The target is the Fe2OG dioxygenase domain of the alpha-ketoglutarate-dependent dioxygenase AlkB homolog from Caulobacter vibrioides.

Target sequence: PPDSCLVNLYRDGARMGLHQDRDEADPRFPVLSISLGDTAVFRIGGVNRKDPTRSLRLASGDVCRLLGPARLAFHGVDRILPGSSSLVPGGGRINLTLRRAR

Starting minibinder: MSIILSKDIPKSDSEDIKINLAGLLANWDNAEDLVKRLSKENRKVLVKLLLKVFEKVPGKKITSVEATVDEEGVLHFDV

Here is the predicted structure of the unmutated complex.
């Protein structure tokens, strides 16, 4: 079971650079990502920073799991598609990331 | 056990923000189904509660807050 949930609010113009989720004590536990609000252009690569990347859209209600080979993949958010959802008053995207930190 | 984000989420919960995610975590393979079953109204209430948490954290293009998740799947924010 997860013991931590990171909640991110992305406002207009927000982006998140390519990074790895390596803070957890045991990377065998998956990461569960729940998207609400505006659609994000999500980017995912490989375990090496230089690995080729691809993008996909995460819309409100989408659930993404990072497990197995993907657990340590570099990933980020290139941009938010403004106005793609009315769920968040004033605009934006909320992401809940459930994980096992310890 | 399913997350309890019912259509009748009480207004009093907006002051002591707790979100029960136990049901989602018990069935990783069914997480998408559980999230898709959240009504549009339940999603609005969830967003409203989360935004109250973010009000206590200074605004930027990306605002982040971390919760601990207890054994029952409830999120606890220290804000």
């Amino acid at each position: 079971p997860p013991d931590s949930c990171l909640v991110n609010l992305y406002r207009d113009g927000a982006r998140m650079g390519l990074h790895q989720d390596r803070d957890e004590a045991d990377p065998r536990f998956p990461v569960l990502s729940i998207s609400l609000g505006d659609t994000a252009v999500f980017r995912i690569g490989g375990v090496n920073r230089k690995d080729p990347t691809r993008s996909l859209r995460l819309a409100s209600g989408d659930v993404c799991r990072l497990l197995g080979p993907a657990r340590l993949a570099f990933h980020g958010v290139d941009r938010i598609l403004p106005g793609s959802s009315s769920l968040v008053p004033g605009g934006g995207r909320i992401n809940l990331t459930l994980r096992r930190a310890r | 056990m399913s997350i309890i984000l019912s259509k009748d989420i009480p207004k009093s919960d907006s002051e002591d923000i707790k979100i029960n995610l136990a049901g989602l975590l018990a069935n990783w393979d069914n997480a998408e189904d559980l999230v898709k079953r959240l009504s549009k109204e339940n999603r609005k209430v969830l967003v409203k509660l989360l935004l109250k948490v973010f009000e206590k954290v200074p605004g930027k293009k990306i605002t982040s807050v971390e919760a601990t998740v207890d054994e029952e799947g409830v999120l606890h924010f220290d804000v």

All structures here are computed, and each replacement's effect is inferred from a prediction of the interface rather than measured.

## Round 1

Does V69R tend to improve or spoil predicted binding?

It tends to spoil it, so the starting design remains the incumbent. On the binder's second strand, valine nestles against target D3, S4 and C5. Arginine keeps the backbone pairing with D3 and hydrogen-bonds to target P2, but loses that packing, and the pose shifts. A compact side chain seems to fit better.

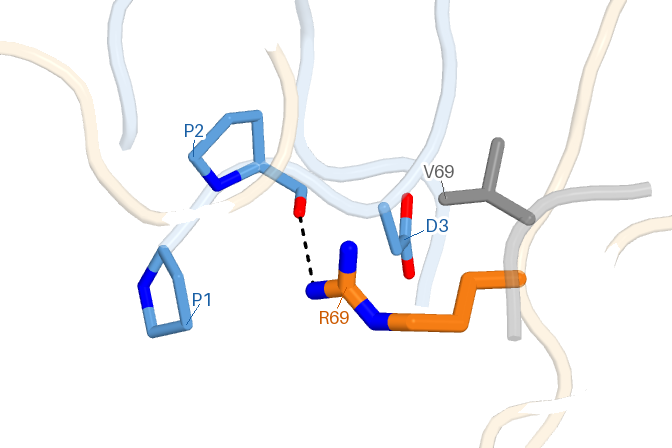
V69R beside target P1, P2 and D3, with the old binder overlaid on the new pose, the old side chain gray, the new orange and target residues blue. The close-ups each come from a single predicted structure, whose polar contacts are dashed; the text counts only contacts that most of the models share.

## Round 2

Is D29I expected to strengthen binding?

No, it is probably neutral. The binder's loop aspartate only grazes target R65. Isoleucine hydrogen-bonds to it through the backbone, which needs no particular side chain, while hydrogen bonds to target R11 are lost elsewhere.

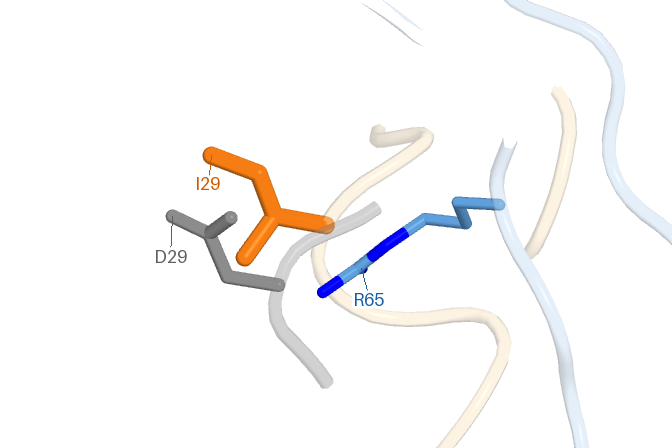
D29I beside target R65.

## Round 3

Does the L21R/I62V/V69E variant lose predicted affinity?

Yes, it does. Binder position 21 has no lasting contact either way. On the second strand, the shorter V62 retains target Y10 and A14 but no longer reaches M16, while E69 gives up valine's packing and its backbone bond to target D3. Either loss could be responsible.

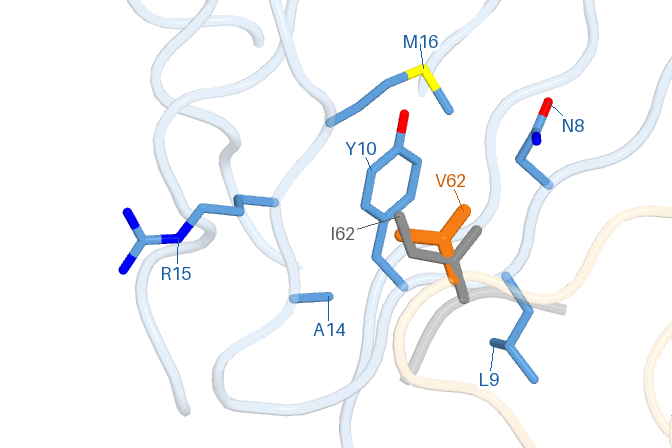
I62V among target N8, L9, Y10, A14, R15 and M16.

## Round 4

Does K44Y/K61I/A67Y improve or spoil modelled binding?

It spoils it. Binder Y44, on the second helix, settles against target L87, and loop residue I61 keeps its backbone bond to target R11 but loses G13. Binder Y67 reaches target V7 as binder F77 loses it, suggesting competition between the rings, though no single replacement can be blamed.

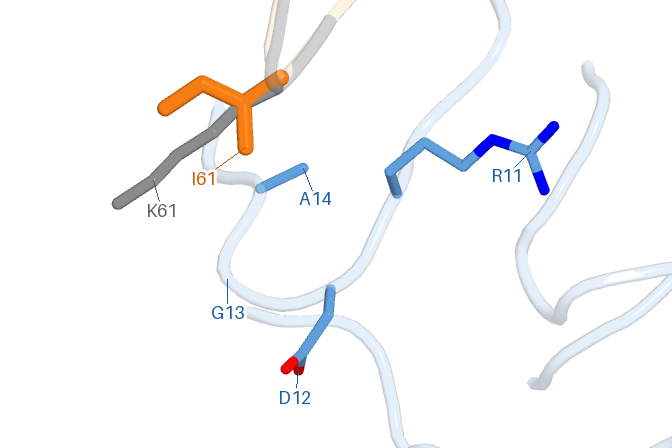
K61I beside target R11, D12, G13 and A14.

## Round 5

Is A67F alone likely to strengthen binding?

No, it is predicted to weaken it. Phenylalanine preserves alanine's strand pairing with target C5 and adds contact with V7, but the binder's helices lose contacts with target L32, G61 and L96. A ring here may wedge neighbouring surfaces apart, which also fits the tyrosine result.

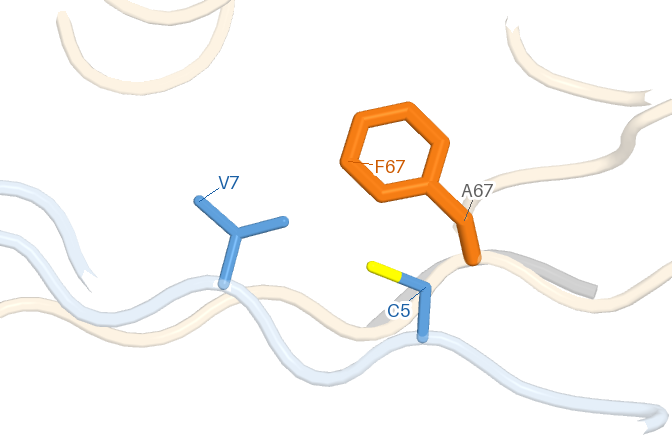
A67F beside target C5 and V7.

## Round 6

Does the W28Y variant lose affinity in the prediction?

No, computed affinity is preserved, and the incumbent stays. The binder's loop tryptophan lies against target P2, P30 and L32, with a backbone hydrogen bond to R65, whereas tyrosine merely brushes R65. The contacts do not explain why this costs so little.

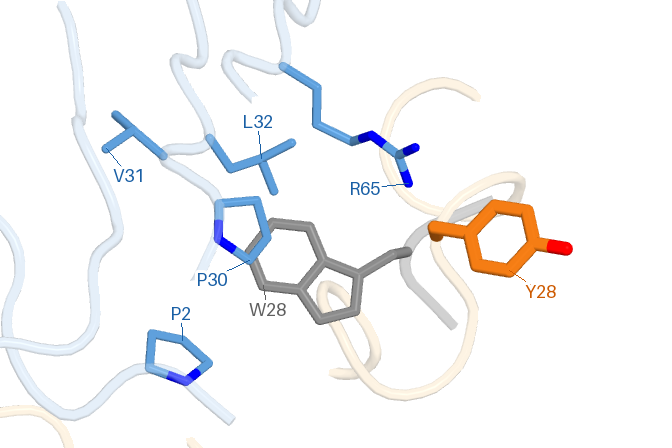
W28Y near target P2, P30, V31, L32 and R65.

## Round 7

Would V35K tend to improve or spoil predicted binding?

It improves it greatly, and this variant becomes the incumbent. On the binder's first helix, valine rests against target I34, G61 and V63; lysine instead forms a salt bridge with target D62. Meanwhile, binder L34 picks up target L32 and I34. The gain plausibly comes from pairing an acidic residue while a neighbour covers the hydrophobic patch beside it.

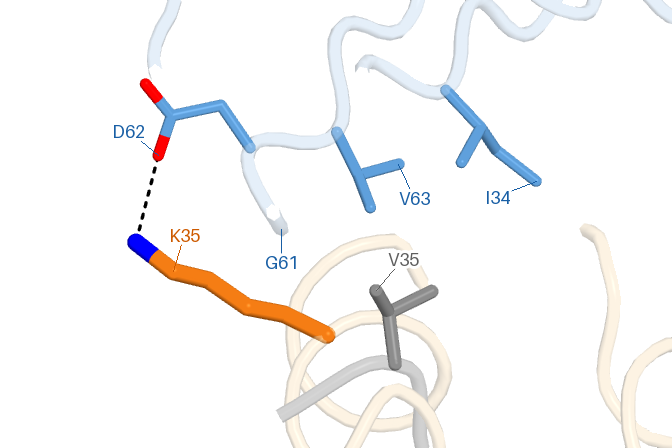
V35K beside target I34, G61, D62 and V63.

## Round 8

With K35 in place, is R43Q/K60E/E66M expected to strengthen binding?

No, it is probably neutral. Like arginine, binder Q43 touches target L36 and L87 and hydrogen-bonds to S60, while binder position 60 stays peripheral. Binder M66 trades a hydrogen bond to target S4 and a salt bridge with R99 for nonpolar contact with target L6, perhaps an even exchange.

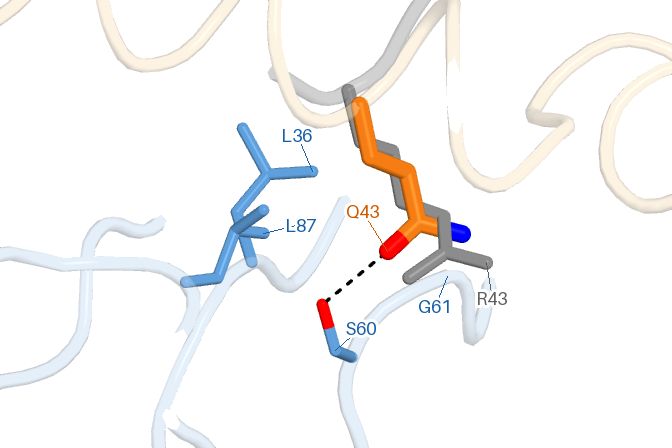
R43Q among target L36, S60, G61 and L87.

## Round 9

Does the W28Y/L34V/G59E variant lose modelled affinity?

No, it is predicted to gain affinity, and these replacements join K35 in the incumbent. Binder Y28 keeps tryptophan's contacts with target P2 and L32 and hydrogen-bonds to the backbone of target P30 and L98. Binder V34 retains target L32 and V63 but releases I34. In a binder loop where glycine had no stable contact, E59 forms a salt bridge with target R11. The new polar bonds may explain the gain, but no replacement is tested alone in this background.

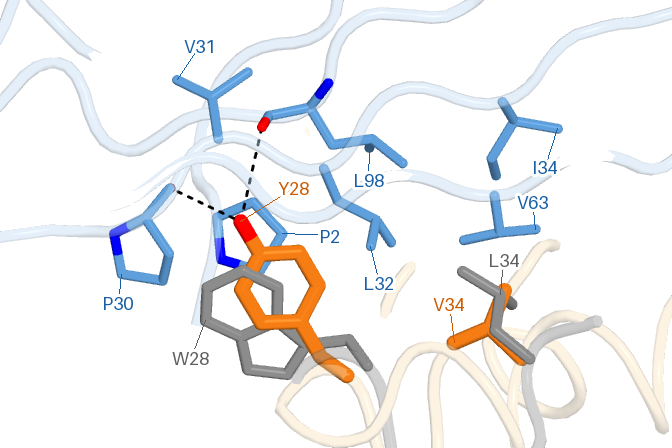
W28Y/L34V among target P2, P30, V31, L32, I34, V63 and L98.

## Round 10

Does E66N help or harm computed binding?

It seems to do neither. The binder's glutamate engages target S4, L6 and R99, whereas asparagine offers just a hydrogen bond to R99. A negative charge at this strand position appears dispensable.

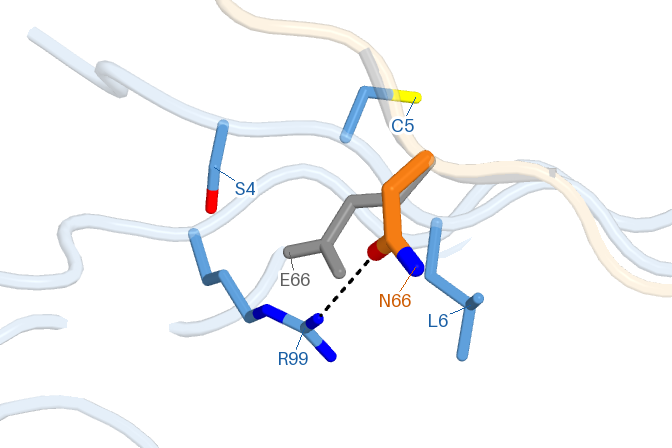
E66N beside target S4, C5, L6 and R99.

## Round 11

Is L50V/K61R/F77H likely to strengthen binding?

No, it is predicted to weaken it severely. On the binder's second helix, L50 spans target V7, I94 and L96, but valine reaches only I94. On the third strand, the more polar H77 loses phenylalanine's contact with target V7. Binder R61 keeps its backbone bond to target R11 and adds contact with A14, so thinner hydrophobic packing is the likelier cause.

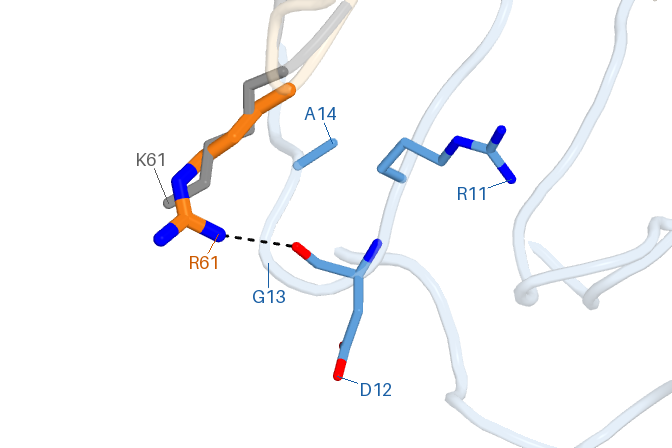
K61R beside target R11, D12, G13 and A14.

## Round 12

Does the S64L variant lose predicted affinity?

No, it holds about level. The binder's strand serine hydrogen-bonds to target N8, while leucine leans on target L6. With both polar and nonpolar neighbours available, either chemistry seems acceptable.

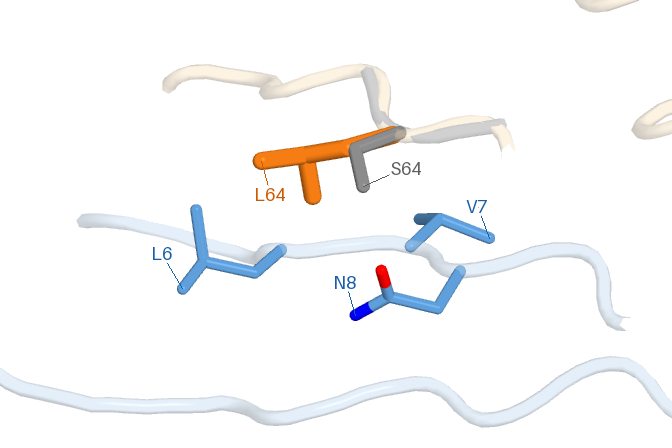
S64L beside target L6, V7 and N8.

## Round 13

Does I4M/A31V/E59L tend to improve or spoil modelled binding?

It seems to do neither. Binder position 4 stays off the interface, and V31 meets target V63 and R65 more fully than alanine does. Binder L59 forfeits the salt bridge with target R11, so that bridge is either modest in value or compensated here.

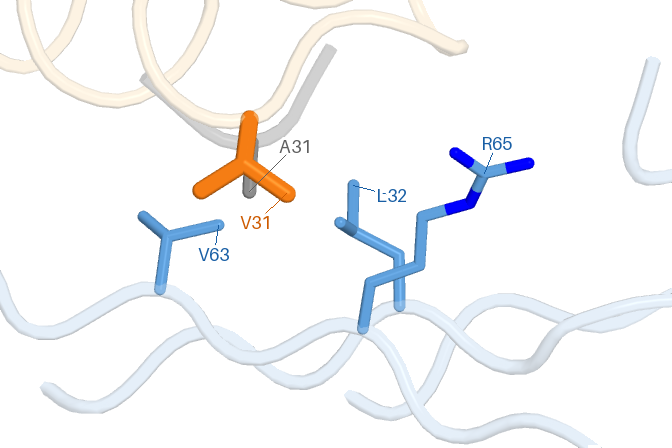
A31V beside target L32, V63 and R65.

## Round 14

Is D29A expected to strengthen binding?

No, it probably makes little difference. Alanine removes the binder loop's salt bridge with target R65 but preserves the backbone hydrogen bond, suggesting that the acidic side chain adds little.

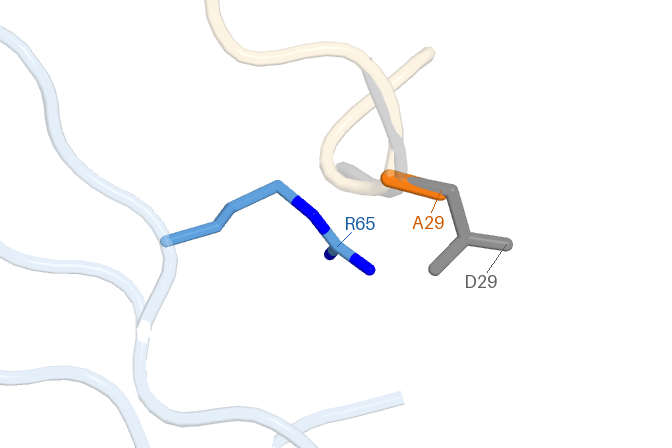
D29A beside target R65.

## Round 15

Does the V34W variant lose computed affinity?

Yes, it does. Tryptophan touches target L32 and V63 just as valine does, but neighbouring binder K35 loses its salt bridge with target D62, and binder L38 leaves target G61. The bulky ring probably disturbs how the first helix sits.

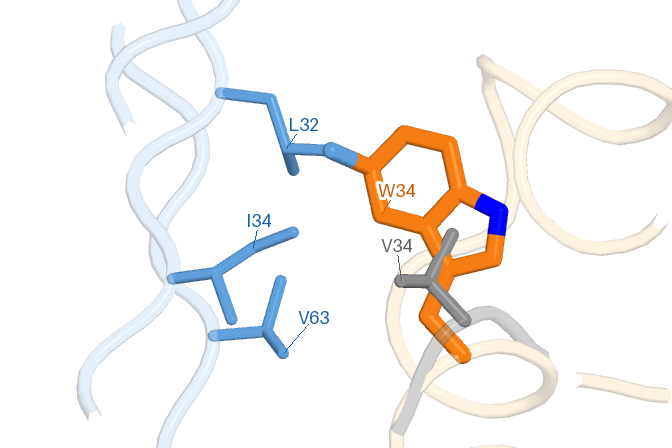
V34W beside target L32, I34 and V63.

## Round 16

Would I4Y improve or spoil predicted binding?

Apparently neither. Isoleucine and tyrosine both lack a lasting target contact from this binder loop, consistent with the unchanged result.

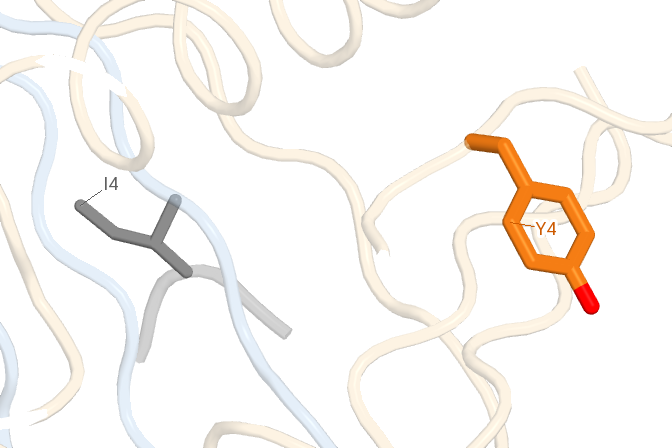
I4Y with the old binder overlaid on the new pose and no target residue near enough to draw.

## Round 17

Is A31V alone expected to strengthen binding?

No, it is probably neutral. Alanine on the binder's first helix only skims the target, while valine rests against target V63 and R65. Elsewhere, binder R43 loses its hydrogen bond to the backbone of target S60, possibly offsetting the added packing.

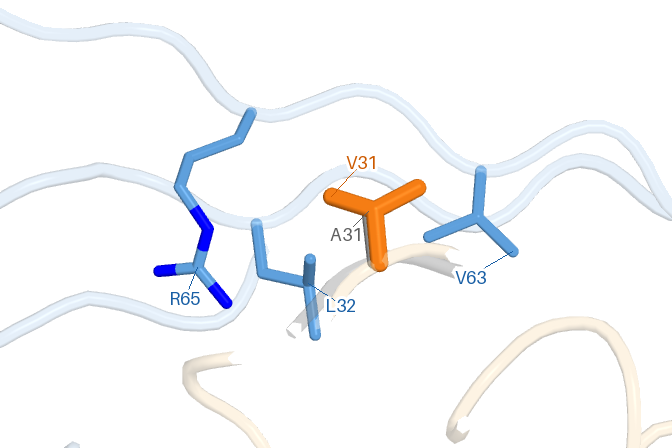
A31V near target L32, V63 and R65.

## The design and its target

Which design comes out best?

The incumbent from round 9, carrying W28Y/L34V/V35K/G59E, is predicted to bind far better than the start, and its interface is modelled with confidence.

Final sequence: MSIILSKDIPKSDSEDIKINLAGLLANYDNAEDVKKRLSKENRKVLVKLLLKVFEKVPEKKITSVEATVDEEGVLHFDV

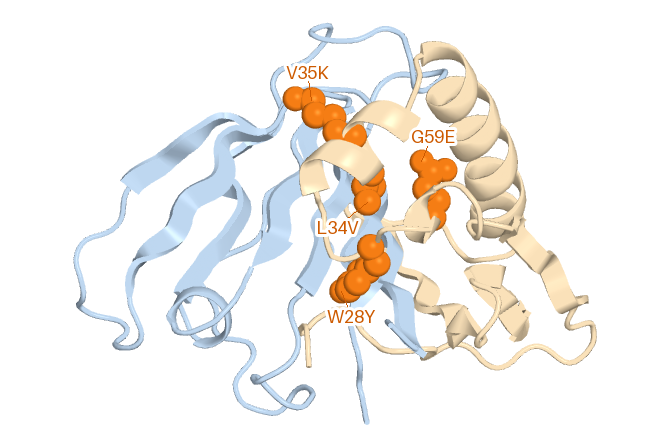
The final complex, with the target pale blue, the binder pale orange and the W28Y/L34V/V35K/G59E side chains as orange spheres.

What does this target want from a binder?

The predictions favor backbone pairing between binder residues 61 to 69 and the target stretch from D3 to R11, with a small alanine at binder position 67 and a compact valine at 69. Alongside, hydrophobic binder residues V47, L50, F54 and F77 cover the target surface around V7, I94 and L96.

The clearest gain comes from lysine at binder position 35, facing target D62. Tyrosine at 28, valine at 34 and glutamate at 59 are favored as a group, while binder positions 4, 29, 31, 64 and 66 tolerate the alternatives tried.

The predictions disfavor aromatic bulk at binder positions 34 and 67, long charged side chains at 69, and the combination that shortens L50 and makes F77 polar.